The target is the Conserved Oligomeric Golgi complex subunit 6 C-terminal domain-containing protein, from vertebrates.

Target sequence: MLAWLHQAIATEHEQLEVLLSAAPGNEMMSQEVLGHITEGVCRPLKIRIEQVLVADPGAVLLFRLSNVLKFYQQTIGGVVGDQAADLLVTLAKMEHLGRQVFLSTLAQHAGSMLDKVETPSADLSPPALLNQTLTLLCELLTSQDAWVVPLDDRQAHFSQVLSCVLDPLLQMVSLEAGELQRPAMATFLVNCLHRVHGALAPHEVSEERLDSLQLQIDAHLDTLVSENASFVLSSAGLGSIYAFLQQRKGSQTPLSEEPTLDVSSVKTAMMQFDRYLSSPDHLILPQLDLLLSATLREKVKKRSAEVVCDAYEDVYMALTAPGQAYGNLAAVIPRTSAQVRGLLL

Starting minibinder sequence: NELREALEKLRAEFEKDLKQLKKLYMNVLELLAKIYAGAADSGDDDDDVEESYEEAVDYIIDLYEEHVKNMIESFKRRIKRVIKFYKNQS

Here is the predicted structure of the unmutated complex.
């Protein structure tokens, strides 16, 4: 791309030099030659850029073209000033046109994403369109790092590109998640947001943007911790007991006299929980296997185990409190809270 | 090992970007040489043209040095971000 622009400038410059070498020379001619050289480049430059724009070259090429045109506008403008006014005006017009087509191309991509909202795949992986959009975004961010020496605000330029691409991408992901059940929704959102965060982290995006992504990831991880802990408690026999104890208020009846908490029922629940304690990794929320990050999956498992341990402690303290009439507590509730923590944590 | 691969990718990008930057500034210097060569053929004021050319070259070289400085600072910041990212994963 850059070679054709250089060749176009050099070709017109050479033709103008030959023509003007035959003209009468004086001090005025030197200044006029400088003006005519820059004027002779304008028409070929305009034609070449218009040819590129008609060919629909894609956002990355348009972005790079606009950056190169801005580079020449600034460097040449700093040297020749008013004597190259036609060239500087032409560079500014072509840069503006290229930038407008670039922004229009980004807007079309954003509209396409929001028009193609689809149900997530059964494996809750990020959609192909997310990966394609991240490739585009990372190419734009890398190209912007090679920018010329303008003193204008690089953060404003990054912010504009991010608003045009990232914000619609996040909206698409949110809309695709909208019909999923809570465990699947949180898993899908973590998979997508973690991939977005990882792609942006090496680039000079604002810390505010990265922090916002991390807060969203953390919120969905909290959902998965809660959902997994509830799944474990229910599937491991403690769900009914724990739910009853959380809703009980001010009752003075011994717990062993409640129909669902009699000695037989508690023994059965504790036997079921003890089977869970022997192989805790076999009982997890199915959606956790669909988390793509093994690090985040283990984090959710560990935090979830802490919640299960806290729930067991609440059950243990309630059932072992004085006056609950269970008789031989060791036969009914064989493990202390500390023993359960030692096995799970 | 993933950190090492990420840092090597970053170094390769920096090398590519620096080569592109150098090419763009060389294109400007080449254009200036042709412009001022044409002006020198037009009269008896060769000393004025030569002085203007030397000032233009100095200006462009100063811009190049400032741009390289800014690229180096950006590269250092990106290294820091890559290291921070992989520290937070372990």
């Amino acid at each position: 791309m850059l070679a054709w622009l250089h060749q176009a400038i050099a070709t017109e410059h050479e033709q103008l030099e030959v023509l003007l070498s035959a003209a009468p020379g004086n001090e005025m001619m030197s200044q006029e030659v400088l003006g005519h050289i820059t004027e002779g480049v304008c028409r070929p430059l305009k034609i070449r850029i218009e040819q590129v724009l008609v060919a629909d070259p894609g956002a990355v090429l348009l972005f790079r073209l606009s950056n190169v045109l801005k580079f020449y506008q600034q460097t040449i403008g700093g040297v020749v000033g008013d004597q190259a006014a036609d060239l500087l005006v032409t560079l500014a017009k072509m840069e503006h046109l290229g930038r407008q087509v670039f922004l229009s191309t980004l807007a079309q991509h954003a509209g396409s994403m929001l028009d193609k909202v689809e149900t997530p795949s059964a494996d809750l992986s990020p959609p192909a369109l997310l990966n394609q959009t991240l490739t585009l975004l990372c190419e734009l961010l890398t190209s912007q790092d090679a920018w010329v020496v303008p003193l204008d605000d690089r953060q404003a330029h990054f912010s504009q590109v991010l608003s045009c691409v990232l914000d619609p991408l996040l909206q698409m992901v949110s809309l695709e998640a909208g019909e999923l059940q809570r465990p699947a929704m949180a898993t899908f959102l973590v998979n997508c947001l973690h991939r977005v965060h990882g792609a942006l982290a090496p680039h000079e995006v604002s810390e505010e943007r990265l922090d916002s992504l991390q807060l969203q990831i953390d919120a969905h991880l909290d959902t998965l911790v809660s959902e997994n802990a509830s799944f474990v408690l229910s599937s491991a026999g403690l769900g009914s007991i724990y739910a009853f104890l959380q809703q009980r208020k001010g009752s003075q009846t011994p717990l062993s006299e409640e129909p669902t908490l009699d000695v037989s029922s508690v023994k059965t629940a504790m036997m079921q929980f003890d089977r869970y304690l022997s192989s805790p990794d076999h009982l997890i929320l199915p959606q956790l296997d669909l988390l793509l990050s093994a690090t985040l999956r283990e984090k959710v498992k560990k935090r979830s185990a802490e919640v299960v341990c806290d729930a067991y402690e609440d059950v243990y303290m309630a059932l072992t409190a004085p006056g609950q009439a269970y008789g031989n507590l060791a036969a009914v509730i064989p493990r202390t809270s500390a023993q359960v923590r030692g096995l799970l944590l | 090992n993933e950190l090492r691969e990420a840092l090597e990718k970053l170094r390769a990008e920096f090398e590519k970007d620096l080569k592109q930057l150098k090419k763009l500034y060389m294109n400007v210097l080449e254009l200036l040489a042709k412009i001022y060569a044409g002006a020198a053929d037009s009269g008896d004021d060769d000393d004025d043209v030569e002085e203007s050319y030397e000032e233009a070259v100095d200006y462009i070289i100063d811009l190049y040095e400032e741009h390289v400085k800014n690229m180096i600072e950006s590269f250092k910041r990106r290294i820091k971000r890559v290291i921070k990212f992989y520290k937070n994963q372990s």

All structures and outcomes described here were computed, and none was measured in an experiment.

## Step 1: Positions 31, 59 and 81

The binder substitutions L31E, Y59E and R81L scored far below the reference, which was the starting design. L31 had rested against target I9 and I76, and Y59 against target G78 and V79. The glutamates gave up nearly all of this contact, probably because charge suits these nonpolar surfaces poorly. L81 lay against target P202 and E204 but could not replace arginine's salt bridge to E207 or its hydrogen bonds to the H203 and V205 backbone.

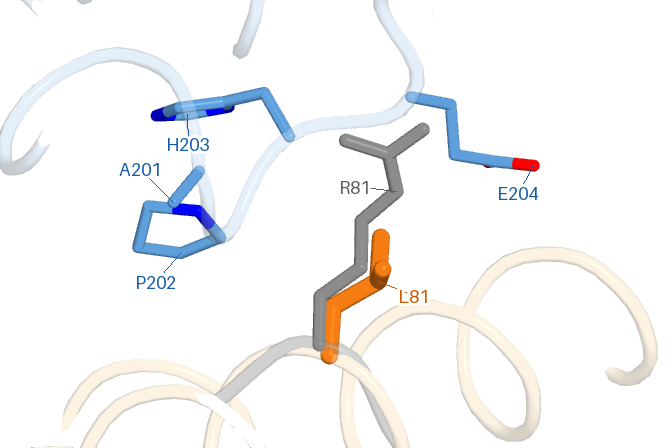
R81L near target A201, P202, H203 and E204, with the old side chain overlaid in gray, the new one in orange and target residues in blue. Each close-up shows one of several predicted models, with close polar atoms joined by dashes; a bond that most other predictions lack is treated as absent in the text.

## Step 2: Positions 38, 67 and 71

G38A, H67S and M71K together scored below the reference. On the binder's second helix, H67 had leaned on target W147 and V149, whereas the smaller serine only brushed that loop. K71 gained a hydrogen bond to the backbone of target D145, and A38 remained peripheral. The lost ring contact may have outweighed the new bond.

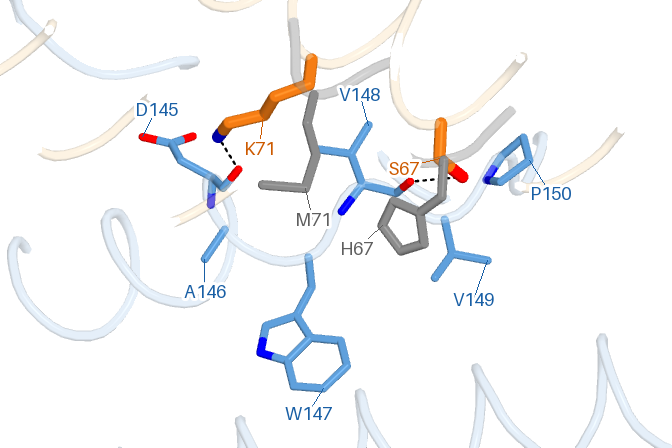
H67S and M71K beside target residues D145 to P150.

## Step 3: Positions 19, 24 and 89

With K19A, L24R and Q89N, the design scored below the reference. Binder position 19 made no lasting contact in either form, and N89 gained a backbone hydrogen bond to target T295. R24 still met target F71, as leucine had, but brought a charge to an aromatic surface. That may explain the decline, along with the binder moving and its D17 leaving target A146.

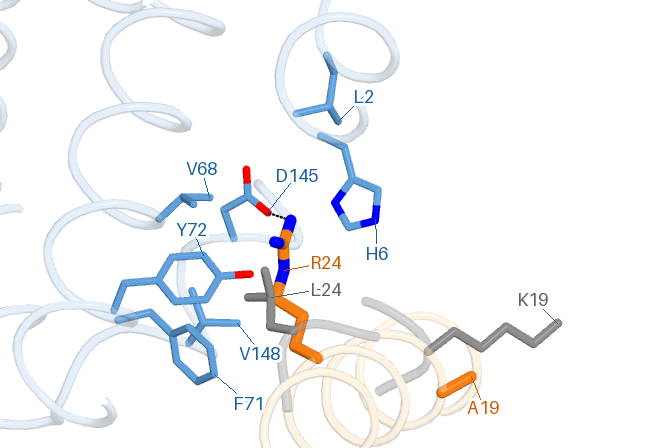
L24R and K19A, with target residues including V68, F71 and Y72.

## Step 4: Positions 24, 56 and 81

The combination of L24A, A56G and R81M also scored below the reference. A24 touched target F71 and W147 as the binder resettled, but G56, lacking a methyl group, almost lost target V79. M81 lay along target E207 and L210 without arginine's salt bridge or hydrogen bonds, suggesting that a long side chain alone was insufficient.

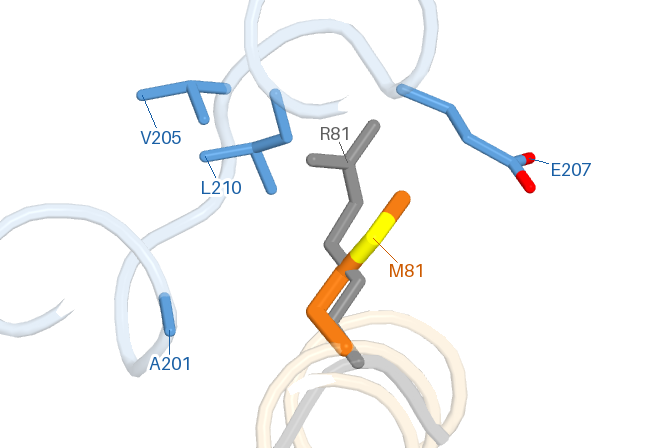
R81M, overlaid near target A201, V205, E207 and L210.

## Step 5: Positions 25, 32 and 63

Y25L, L32P and L63T produced a design that scored far below the reference. L25 retained little of tyrosine's contact with target F71, and P32 lost leucine's contact with target V79. Proline also lacks the backbone NH that a helix needs, so it may have distorted the binder's first helix. T63 gained contact with target T75, but binder I60 came away from it.

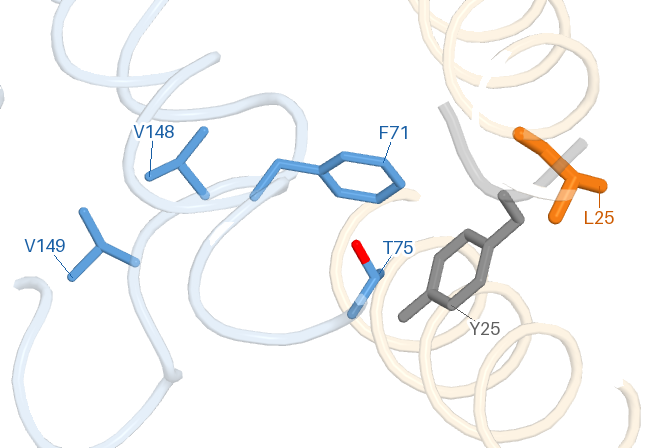
Y25L with target F71, T75, V148 and V149.

## Step 6: Positions 60, 78 and 89

After I60T, R78N and Q89S, the design scored far below the reference. Binder I60 had covered target T75 and V79, and threonine held neither. R78 had formed a salt bridge with target D145 and a hydrogen bond to the P202 backbone, but the short, neutral asparagine only grazed them. Nearby binder R81 lost its salt bridge too. A backbone hydrogen bond from S89 to target T295 apparently offered little compensation.

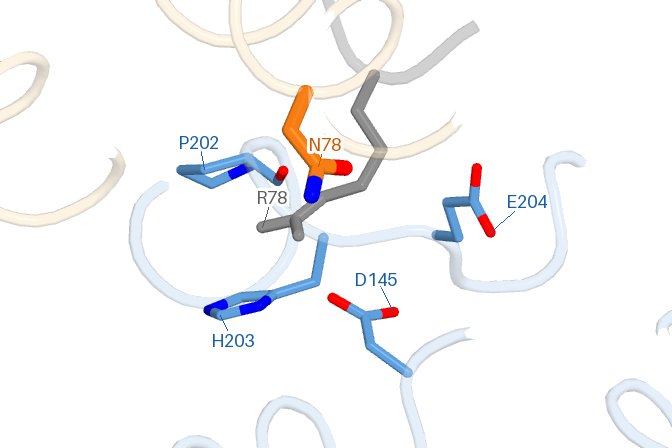
R78N near target D145, P202, H203 and E204.

## Step 7: Positions 25, 31 and 67

Y25L, L31Q and H67F scored below the reference. F67 spread across target F71, Q74, W147 and V148, but L25 again made only faint contact with F71. The polar Q31 met target E17 instead of I9 and I76, and binder V28 lost target Y72. The first helix's nonpolar contacts probably mattered more than what phenylalanine added.

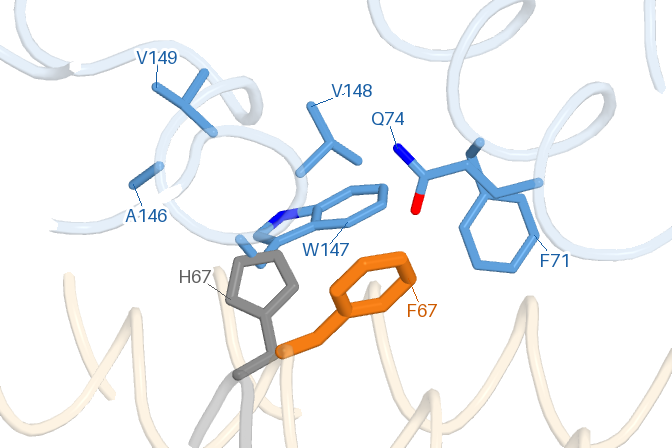
H67F with target F71, Q74 and A146 to V149.

## Step 8: Positions 13, 78 and 85

The variant carrying E13D, R78L and F85G scored far below the reference. D13 lost only a marginal contact with target T142. L78 lay against target P202 to E204 but could not pair with D145. Glycine removed the F85 ring that had covered target H197, G198 and A201, and may also have loosened the binder's second helix.

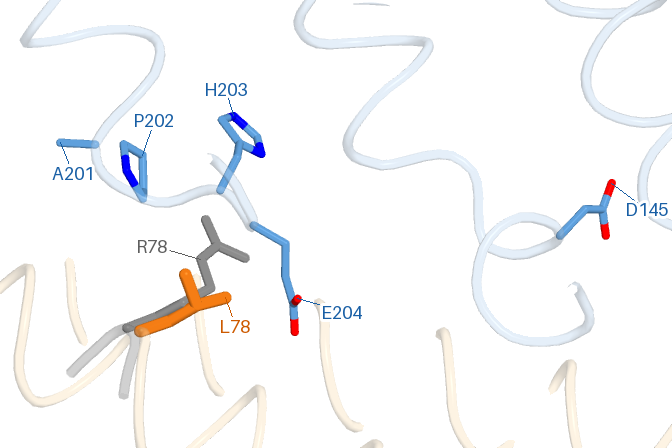
R78L with target D145 and A201 to E204.

## Step 9: Positions 24, 30 and 34

L24H, E30K and K34A scored above the reference, and all three were carried forward in the new reference. H24 kept leucine's contact with target F71, added W147 and formed a hydrogen bond to Y72, which binder N27 now touched too. Histidine's flat, polar ring plausibly suited these aromatic residues and the tyrosine hydroxyl. Binder positions 30 and 34 had little contact before or after, though their contribution could not be separated out.

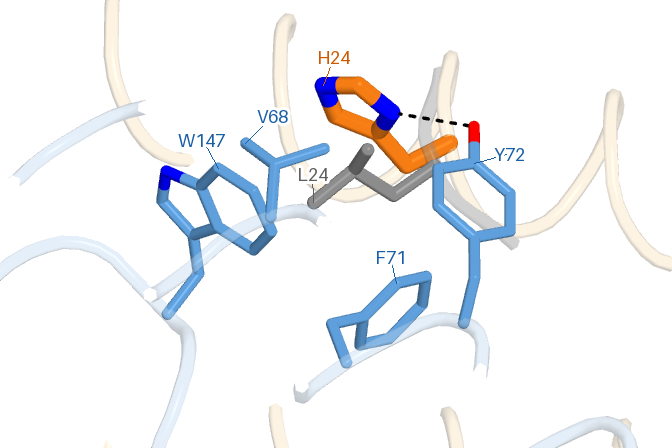
L24H, overlaid among target V68, F71, Y72 and W147.

## Step 10: Positions 24, 67 and 78

Introducing H24M, H67Y and R78Q gave a design that scored far below the new reference. M24 touched target V68, F71 and W147 but could not keep the hydrogen bond to Y72. Y67 only skimmed the target, losing histidine's contact with V148. Q78 offered target D145 a neutral hydrogen bond in place of a salt bridge. The loss of these polar anchors was a likely cause.

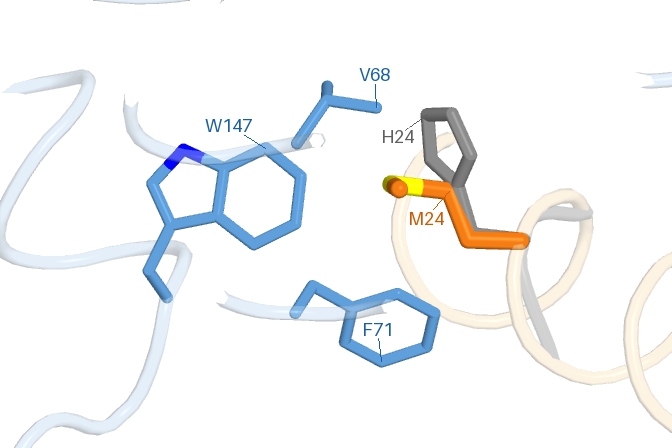
H24M, overlaid beside target V68, F71 and W147.

## Step 11: Positions 13, 31 and 90

E13R, L31I and S90G scored above the reference, and this variant replaced it. R13 settled against target T142, which glutamate had only grazed. I31 kept leucine's contact with target I76 and added Y72, while binder I35 reached target A84. Unlike glutamate or glutamine, isoleucine preserved the nonpolar character of position 31. The terminal G90 stayed marginal, so the gain probably arose on the first helix.

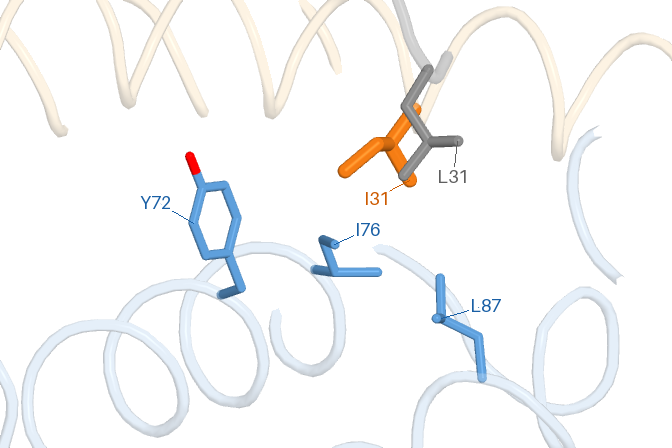
L31I with target Y72, I76 and L87.

## Step 12: Positions 35, 74 and 85

With I35T, S74A and F85A, the design scored far below the updated reference. T35 lost isoleucine's contact with target A84, and A74 lacked the hydroxyl that had bonded to target E204. A85 left target H194, H197 and G198 uncovered. Since alanine favors helices, this result and the earlier glycine together suggested a need for bulk at position 85.

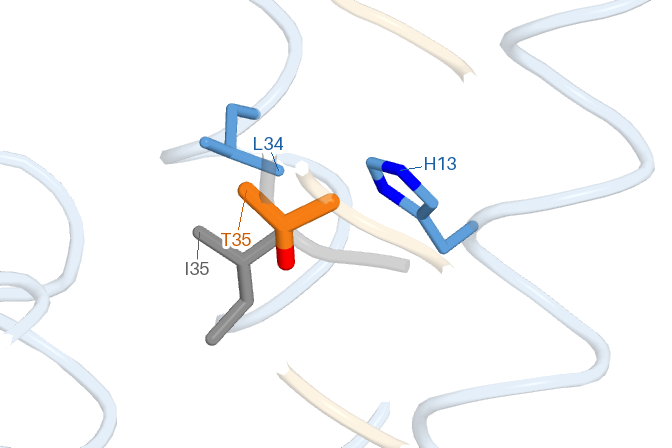
I35T, overlaid near target H13 and L34.

## Step 13: Positions 17, 41 and 60

D17E, D41Q and I60L scored below the reference. The longer binder E17 kept contact with target A146 but brought its negative charge close to target D145, a likely source of repulsion. L60 lost isoleucine's hold on target T75 and V79, suggesting that shape mattered as well as hydrophobicity. Binder position 41 stayed clear of the target.

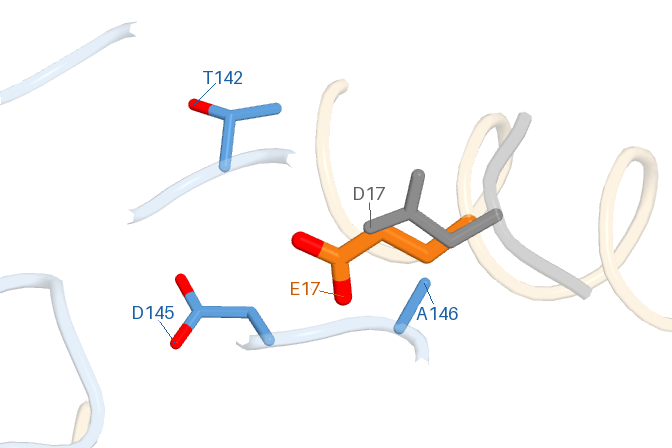
D17E beside target T142, D145 and A146.

## Step 14: Positions 22, 41 and 81

K22L, D41A and R81N together scored below the reference. Neither L22 nor A41 engaged the target. N81 kept arginine's contacts with target A201 and L210 but lost its backbone hydrogen bonds and the E207 salt bridge. The binder shifted, and a new salt bridge from its K84 to target D211 seemingly failed to offset these losses and the release of target Y72 by binder N27.

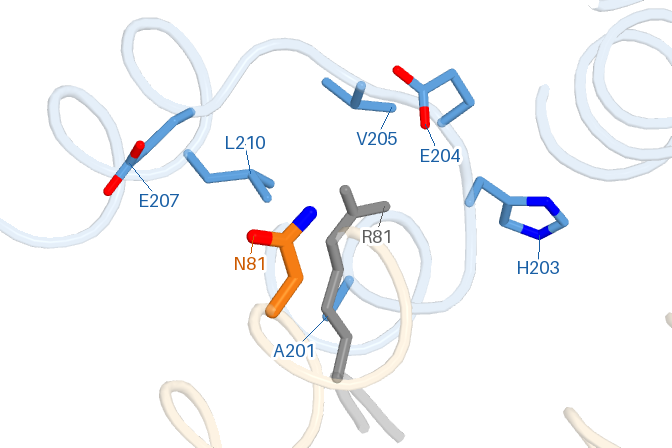
R81N with target A201, H203, E204, V205, E207 and L210.

## Step 15: Positions 24, 37 and 70

The substitutions H24K, A37G and N70W scored below the reference. K24 touched target H13 and F71 but gave up V68, W147 and the hydrogen bond to Y72, and binder N27 lost Y72 as well. W70 made fuller contact than asparagine had, reaching target V148, R154 and E204, while position 37 remained out of contact. Losing the network around histidine probably cost more than tryptophan supplied.

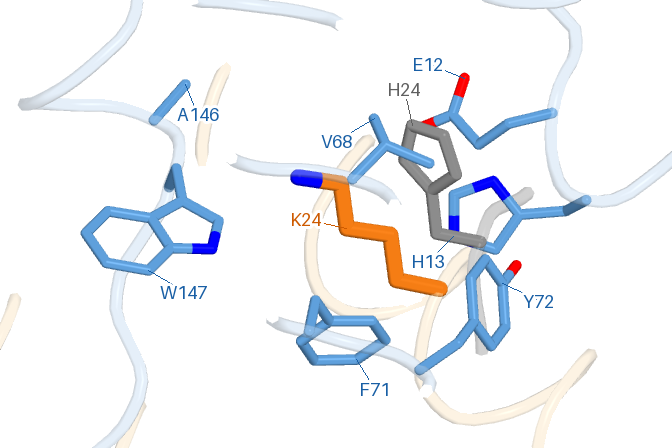
H24K with target residues including H13, V68, F71, Y72 and W147.

## The resulting design

The best design came from step 11 and carried E13R, L24H, E30K, L31I, K34A and S90G. It scored far above the starting design, and its interface was predicted with confidence.

Final sequence: NELREALEKLRARFEKDLKQLKKHYMNVLKILAAIYAGAADSGDDDDDVEESYEEAVDYIIDLYEEHVKNMIESFKRRIKRVIKFYKNQG

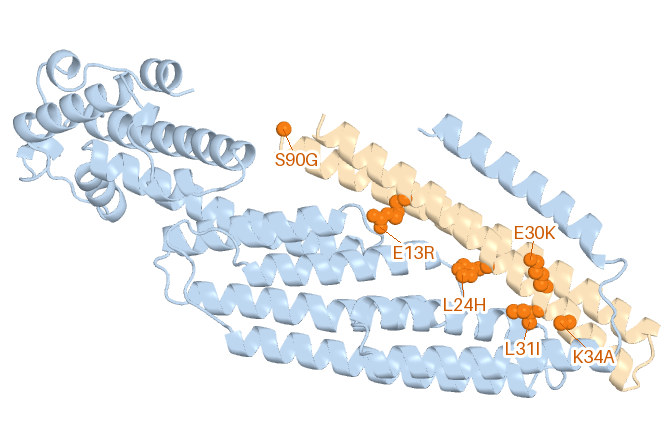
The final complex, with the target in pale blue, the binder in pale orange and the side chains that differ from the start as orange spheres.

## What the target wants

Because substitutions were always made in groups, preferences at single positions remain inferences. Along the target helix bearing F71, Y72, T75, I76 and V79, the predictions favored closely fitting, mostly nonpolar binder residues: Y25, V28, I31, L32, A56, Y59 and I60. At binder position 24 they favored histidine, which both nestled among the aromatic rings and hydrogen-bonded to target Y72.

Around target D145 and P202 to E207, the predictions favored long, positively charged side chains. Binder R78 and R81 each combined a salt bridge with hydrogen bonding to the target backbone, supported by S74 and R77 at target E204. Histidine suited binder position 67, beside target W147 and V149, and a large ring suited position 85, over target H194, H197 and G198.

The predictions argued against charged or polar residues at binder position 31, a long positive side chain at 24, a longer acid at 17, proline at 32 and small residues at 85. They also disfavored giving up either R78 or R81, even when new contacts appeared elsewhere.